Side-chain replacements in a nanobody against an ABM domain-containing protein

Target, a bacterial ABM domain-containing protein: MVVLAVTWIAKAGQEAEVTSIFSKLTEASRQEPGCVAFQVHRHKTEALRFFIYEEYKDDAALEAHRATAHFLQYARKELPRVADRVEGVVYEPLG

Starting nanobody and first reference, numbered sequentially along the chain: QGQLVESGGGLVQPGGSLRLSCADAGDDFSEYGMAWYRQAPGKERELVARIYLSGRTEYADFVKGRFTISRDNAKSTLYLQMNSLKPEDTAMYYCARIDWDSYDLEPDYWGQGTRVTVSA

All structures and effects on binding were computed, and none was tested by experiment.

1. The first candidate carried Leu53Lys + Arg56Met in the nanobody's CDR2. Leu53 had grazed target Pro80 and Asp84, while Arg56 lay against Ile9 and formed a salt bridge with Asp84. Relative to the reference, the pair weakened the predicted association. No reliable binding geometry emerged. Methionine cannot form that salt bridge, a plausible cost, although Lys53 may have contributed.

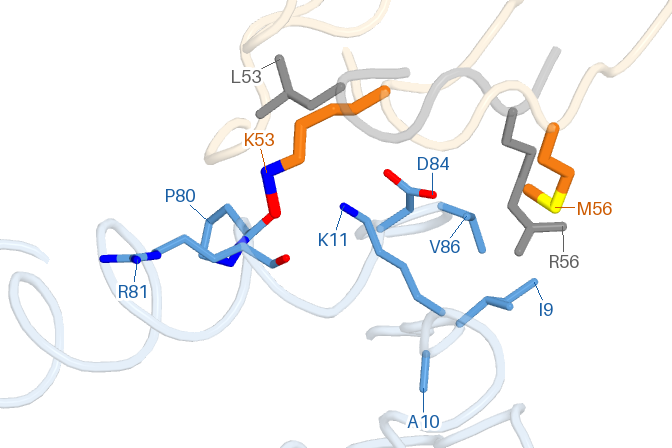
Leu53Lys + Arg56Met, with old side chains gray, new ones orange, and target residues including Ile9, Pro80 and Asp84 blue. Dashes in these pictures mark polar contacts in a single prediction; the description keeps to bonds found in a majority of the models.

2. Ser102Thr + Leu105Asp altered CDR3, where the Ser102 backbone had hydrogen-bonded to target Arg85 and Leu105 had rested on target Val86. The combination hurt predicted binding, and the nanobody could not be placed with confidence. Threonine's branching may have strained the loop, but neither replacement was tested alone.

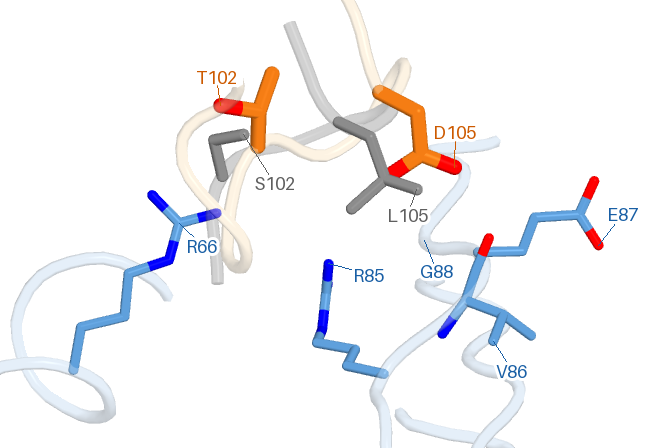
Ser102Thr + Leu105Asp near target Arg66, Arg85 and Val86.

3. Glu31Ser + Leu105Glu replaced a CDR1 residue without lasting target contact and the leucine beside target Val86. When they were introduced, modelled binding was weakened. The resulting complex was too uncertain for its contacts to explain the loss.

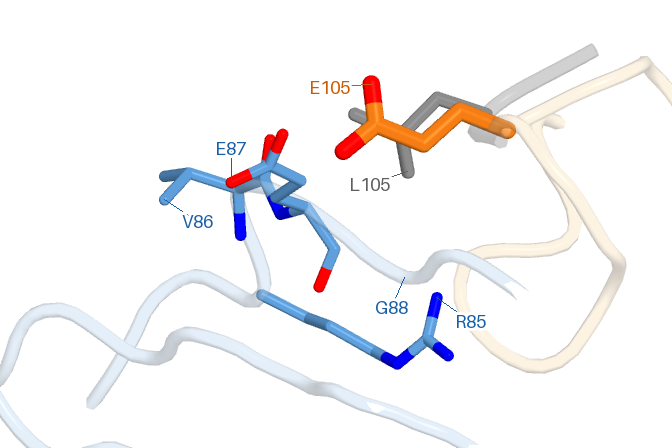
Leu105Glu beside target Arg85 through Gly88.

4. Ser30Tyr + Ser102Pro changed one serine with no regular partner and another whose backbone bonded to target Arg85. The predicted association was weaker than the reference's, with no dependable pose. Proline restricts the backbone and lacks an amide hydrogen, so it may have distorted CDR3, though Tyr30 could not be excluded.

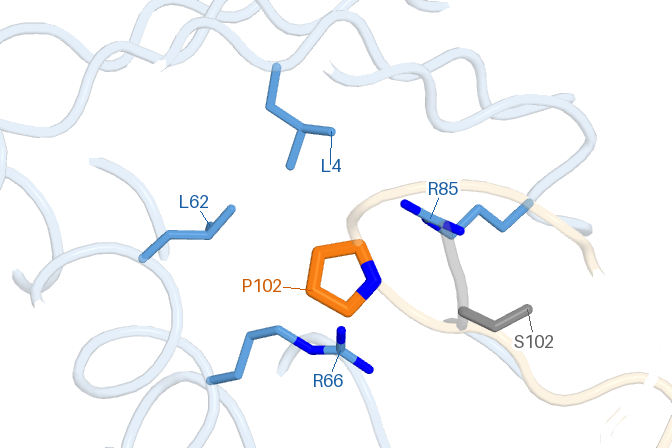
Ser102Pro overlaid on the reference pose, near target Leu62, Arg66 and Arg85.

5. Ser54His replaced a serine that touched target Lys11 and hydrogen-bonded to Asp84 through both side chain and backbone. It neither helped nor hurt predicted binding and was not kept. Histidine reached target Arg81 and Ala83 and bonded to the Pro80 backbone, but lost the side-chain bond to Asp84. These changes may have cancelled out.

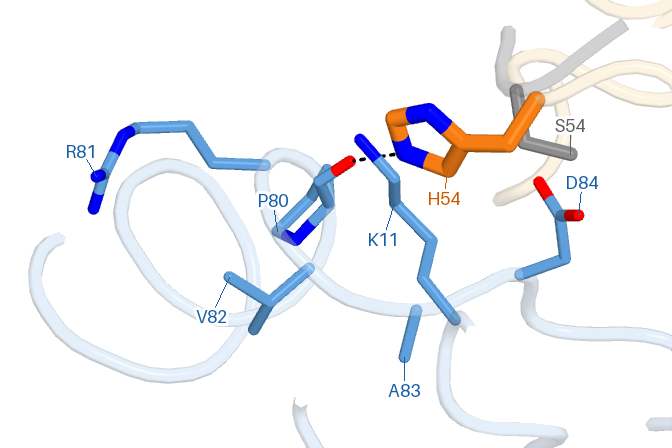
Ser54His among target Lys11, Pro80, Arg81, Ala83 and Asp84.

6. Tyr52Phe + Leu105Asp changed the ring lying against target Asp84 and Val86, and the leucine on Val86. Computed binding was left essentially unchanged, and the reference stood. Phenylalanine preserved the ring's contacts, suggesting the hydroxyl mattered little. Asp105 formed a salt bridge with target Arg85, touched Glu87 and bonded to the Gly88 backbone, so polar contacts apparently could replace a hydrophobic one. This cast suspicion on Thr102 in candidate 2.

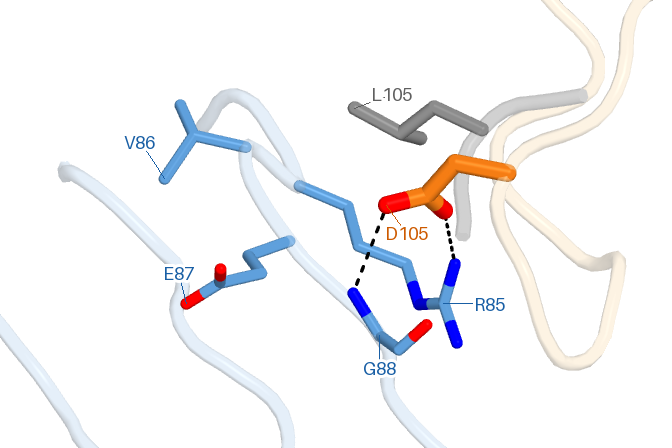
Leu105Asp beside target Arg85, Glu87 and Gly88.

7. Ser54Thr + Glu58Lys replaced the serine bonded to target Asp84 and a glutamate that skimmed target Val86. The pair strengthened the predicted association and became the reference. Thr54 kept both hydrogen bonds and touched target Ala83, while Lys58 had no consistent partner. The nanobody's Leu53 backbone now bonded to target Asp84, and its Arg56 to the target's Ala10 backbone. Threonine's extra methyl may have settled the loop, but the charge reversal could also have helped.

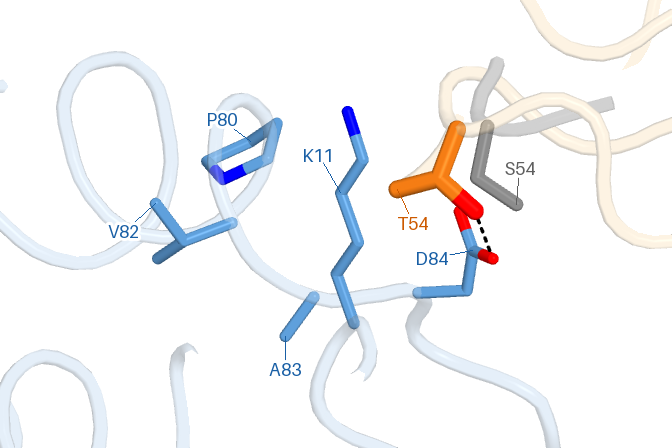
Ser54Thr near target Lys11, Ala83 and Asp84.

8. Tyr52Lys + Leu105Trp replaced two residues that had met the target around Val86, with Tyr52 also covering Asp84. Together they severely hurt predicted binding, leaving no trustworthy pose. A flexible lysine may have been a poor substitute for a flat ring, or tryptophan may have been too bulky.

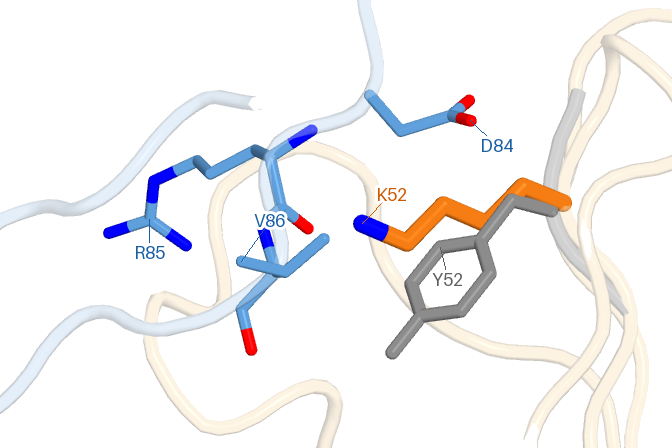
Tyr52Lys overlaid on the reference pose, beside target Asp84, Arg85 and Val86.

9. Arg56Lys exchanged the arginine that engaged target Ile9, the Ala10 backbone and Asp84. With this single replacement, modelled binding was greatly weakened, and the nanobody's placement became uncertain. Positive charge alone was evidently insufficient: arginine's broad guanidinium group can probably reach several partners at once in a way lysine cannot.

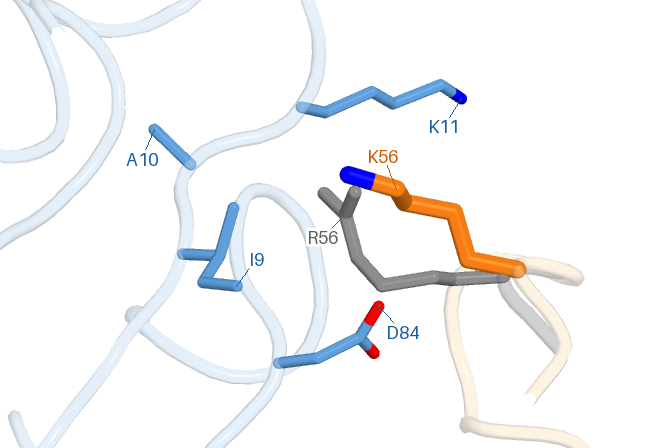
Arg56Lys overlaid on the reference pose, near target Ile9, Ala10 and Asp84.

10. Asp99Ala + Asp104Glu changed two CDR3 acids. In this reference Asp99 only brushed target Arg76, and Asp104 shared a backbone-to-backbone hydrogen bond with target Gly88. The predicted association was about the same, and neither replacement was retained. Ala99 lacked a stable contact and Glu104 made only marginal ones, but nanobody Tyr103 took over the bond to Gly88, perhaps compensating.

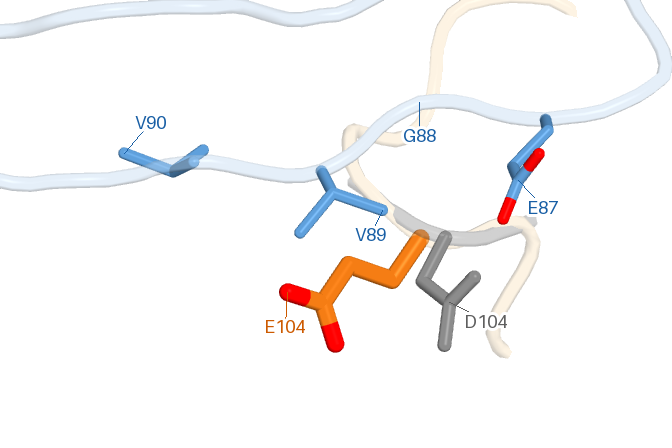
Asp104Glu alongside target Glu87 through Val90.

11. Gly33Val + Tyr103His replaced a CDR1 glycine with no persistent contact and a tyrosine resting against target Leu62 and Val90. The pair helped predicted binding greatly and was carried forward. His103 lay against target Val89 and Val90 and hydrogen-bonded to the Val90 backbone, while nanobody Thr54 lost touch with target Ala83. The smaller ring may have suited this strand better. Val33 made no regular target contact, but could have helped by supporting the loops.

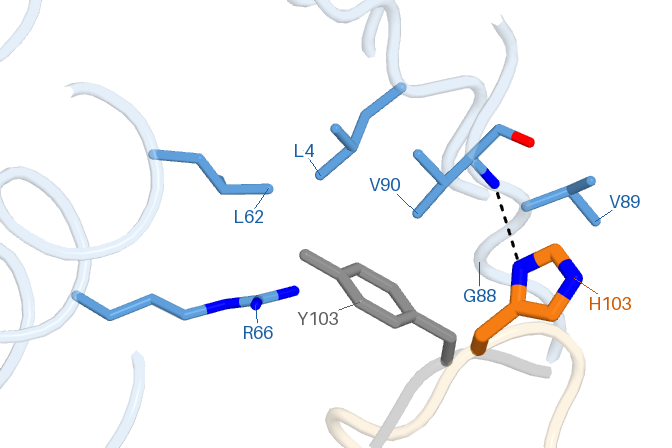
Tyr103His near target Leu62, Val89 and Val90.

12. Tyr52Phe + His103Tyr removed the hydroxyl from the ring on target Asp84 and Val86 and replaced the histidine bonded to target Val90. When these entered the reference, computed binding was weakened. Phe52 kept its contacts. Tyr103 hydrogen-bonded to target Glu63 and Arg66, but gave up Val89 and the Val90 backbone bond. Since candidate 6 had tolerated Phe52, losing histidine was the likelier cause.

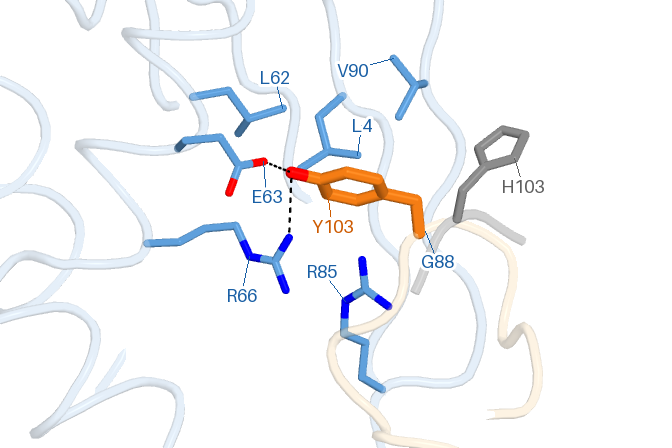
His103Tyr among target Leu62, Glu63, Arg66 and Val90.

13. Leu53Ile changed a residue in only glancing contact with target Pro80 and Asp84. It strengthened the predicted association, and this candidate became the reference. The Ile53 backbone bonded to target Asp84, and neighbouring Thr54 regained target Ala83. Branching closer to the backbone probably held CDR2 in a suitable shape.

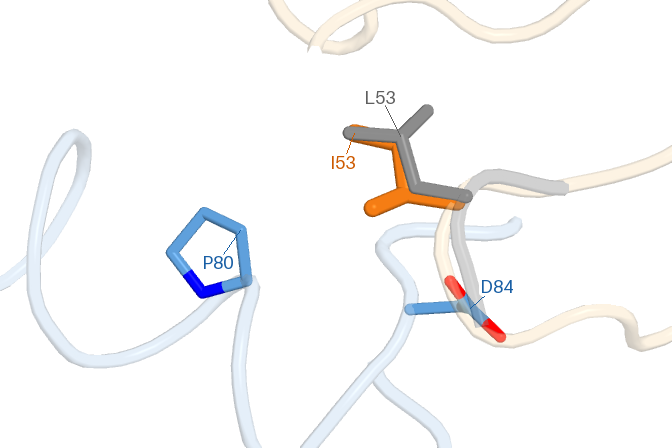
Leu53Ile beside target Pro80 and Asp84.

14. Tyr52His altered the ring covering target Asp84 and Val86. It hurt modelled binding badly, and no convincing complex was obtained. Being smaller and more polar than tyrosine or phenylalanine, histidine may have covered the valine poorly.

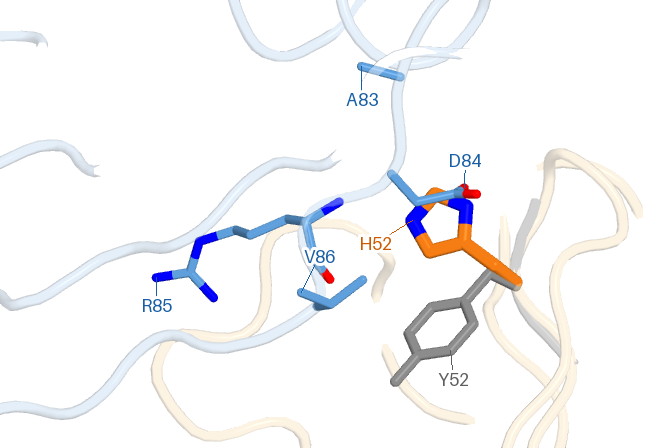
Tyr52His overlaid on the reference pose, beside target Ala83 through Val86.

15. Ser102Tyr + Leu105Ile replaced the serine bonded to target Arg85 and a leucine now only skirting Arg85 and Val86. With both introduced, predicted binding was much weaker. Tyr102 merely grazed target Arg66, the serine's backbone bond was gone, and Ile105 found no lasting partner. Nanobody Asp101 gained contact with target Phe71 and Arg76 but lost its salt bridge to Arg85, while Trp100 left target Pro80 and Ile53 lost its bond to target Asp84. A bulky residue at 102 may have displaced the loops, although its effect was not isolated.

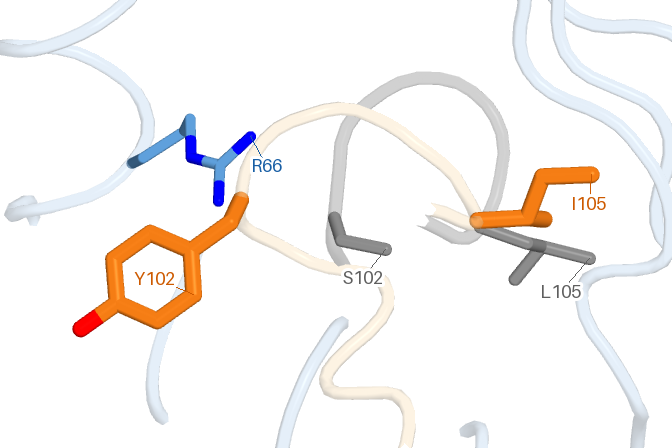
Ser102Tyr + Leu105Ile with target Arg66, the reference nanobody overlaid on the new pose.

16. Thr54Ser + His103Tyr restored two starting residues. Thr54 had touched target Lys11, Ala83 and Asp84, and His103 had touched target Val89 and Val90. The computed association fell far below the reference's. Ser54 kept its hydrogen bonds but lost the packing, and its neighbours Ile53 and Arg56 lost bonds to target Asp84 and Ala10, respectively. Tyr103 reached target Leu4, Leu62 and Arg66 without bonding to Val90. Both reversions plausibly contributed.

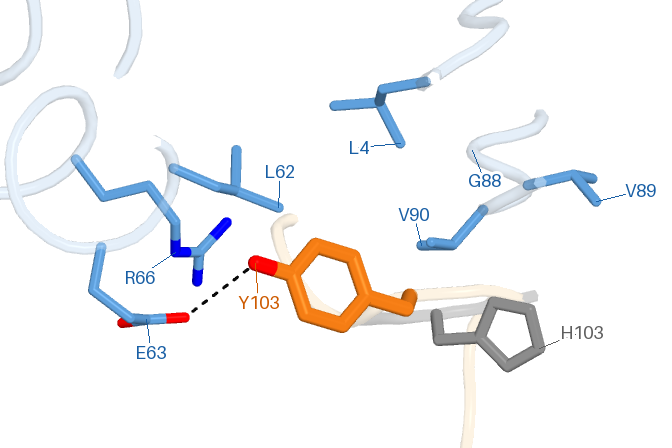
His103Tyr near target Leu4, Leu62, Arg66 and Val90.

17. Arg56Phe + Ser102Tyr replaced the arginine spanning target Ile9, Ala10 and Asp84, and the serine bonded to target Arg85. The pair sharply hurt predicted binding, and the pose was unresolved. Either lost polar bonds at 56 or crowding at 102 could have been responsible, consistent with candidates 9 and 15.

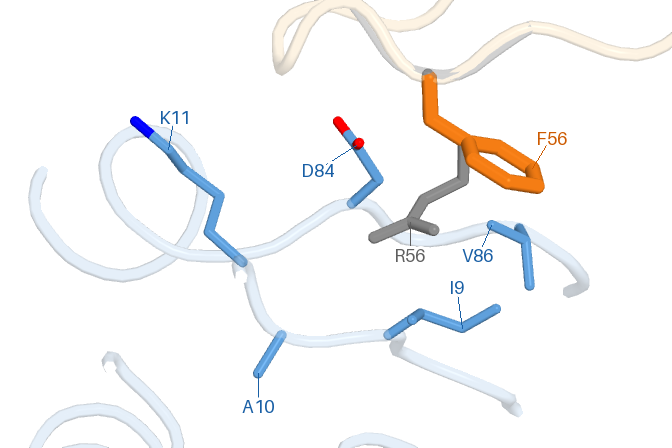
Arg56Phe overlaid on the reference pose, near target Ile9, Ala10 and Asp84.

18. Ile53Arg changed the residue whose backbone bonded to target Asp84. When it was introduced, modelled binding was greatly weakened. Arg53 only brushed target Pro80 and Asp84. Nanobody Thr54 lost contact with target Ala83, Trp100 lost its backbone bond to target Arg85, and Asp101 no longer lay against target Arg66. The long, charged side chain apparently disturbed both loops.

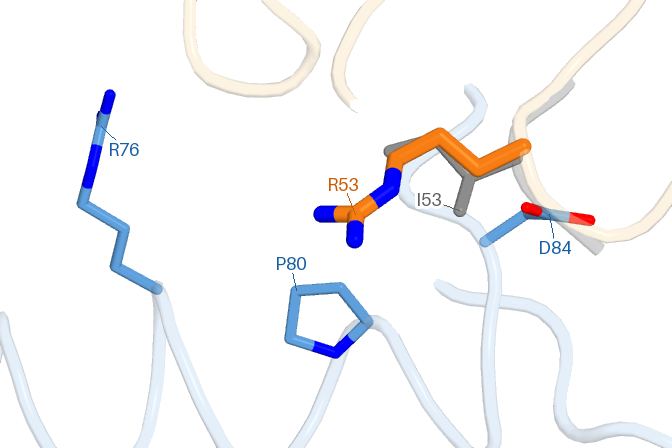
Ile53Arg near target Arg76, Pro80 and Asp84.

The best design was candidate 13, carrying Gly33Val + Leu53Ile + Ser54Thr + Glu58Lys + Tyr103His. Its predicted binding was far better than the starting nanobody's, and its interface was modelled with moderate confidence.

Final nanobody: QGQLVESGGGLVQPGGSLRLSCADAGDDFSEYVMAWYRQAPGKERELVARIYITGRTKYADFVKGRFTISRDNAKSTLYLQMNSLKPEDTAMYYCARIDWDSHDLEPDYWGQGTRVTVSA

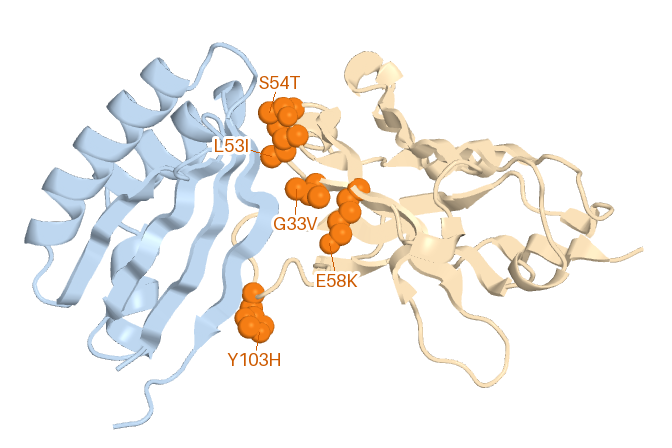
The final complex, with the target pale blue, the nanobody pale orange, and side chains that differ from the start as orange spheres.

The predictions favored a binder that followed the target's strand from Ala83 to Val90, with many hydrogen bonds involving backbone atoms. Around target Asp84, CDR2 did best with a six-membered aromatic ring at 52, isoleucine at 53, threonine at 54 and specifically arginine at 56.

In CDR3, they favored a small serine at 102 and histidine at 103, while the Asp104 backbone paired with target Gly88. Nanobody Trp100 sat among target Trp8, Ala75, Arg76, Pro80 and Arg85, and Asp101 formed salt bridges with target Arg66, Arg76 and Arg85. This suggested a need for a large aromatic and an acid there, although neither was varied. Positions 99, 104 and 105 tolerated some paired replacements, and the contributions of Val33 and Lys58 were never separated from those of the accompanying changes.

The predictions argued most directly against histidine at nanobody position 52, arginine at 53 and lysine at 56. On the evidence of paired replacements, they also disfavored hydrophobic residues at 56, proline or larger side chains at 102, and a return to tyrosine at 103.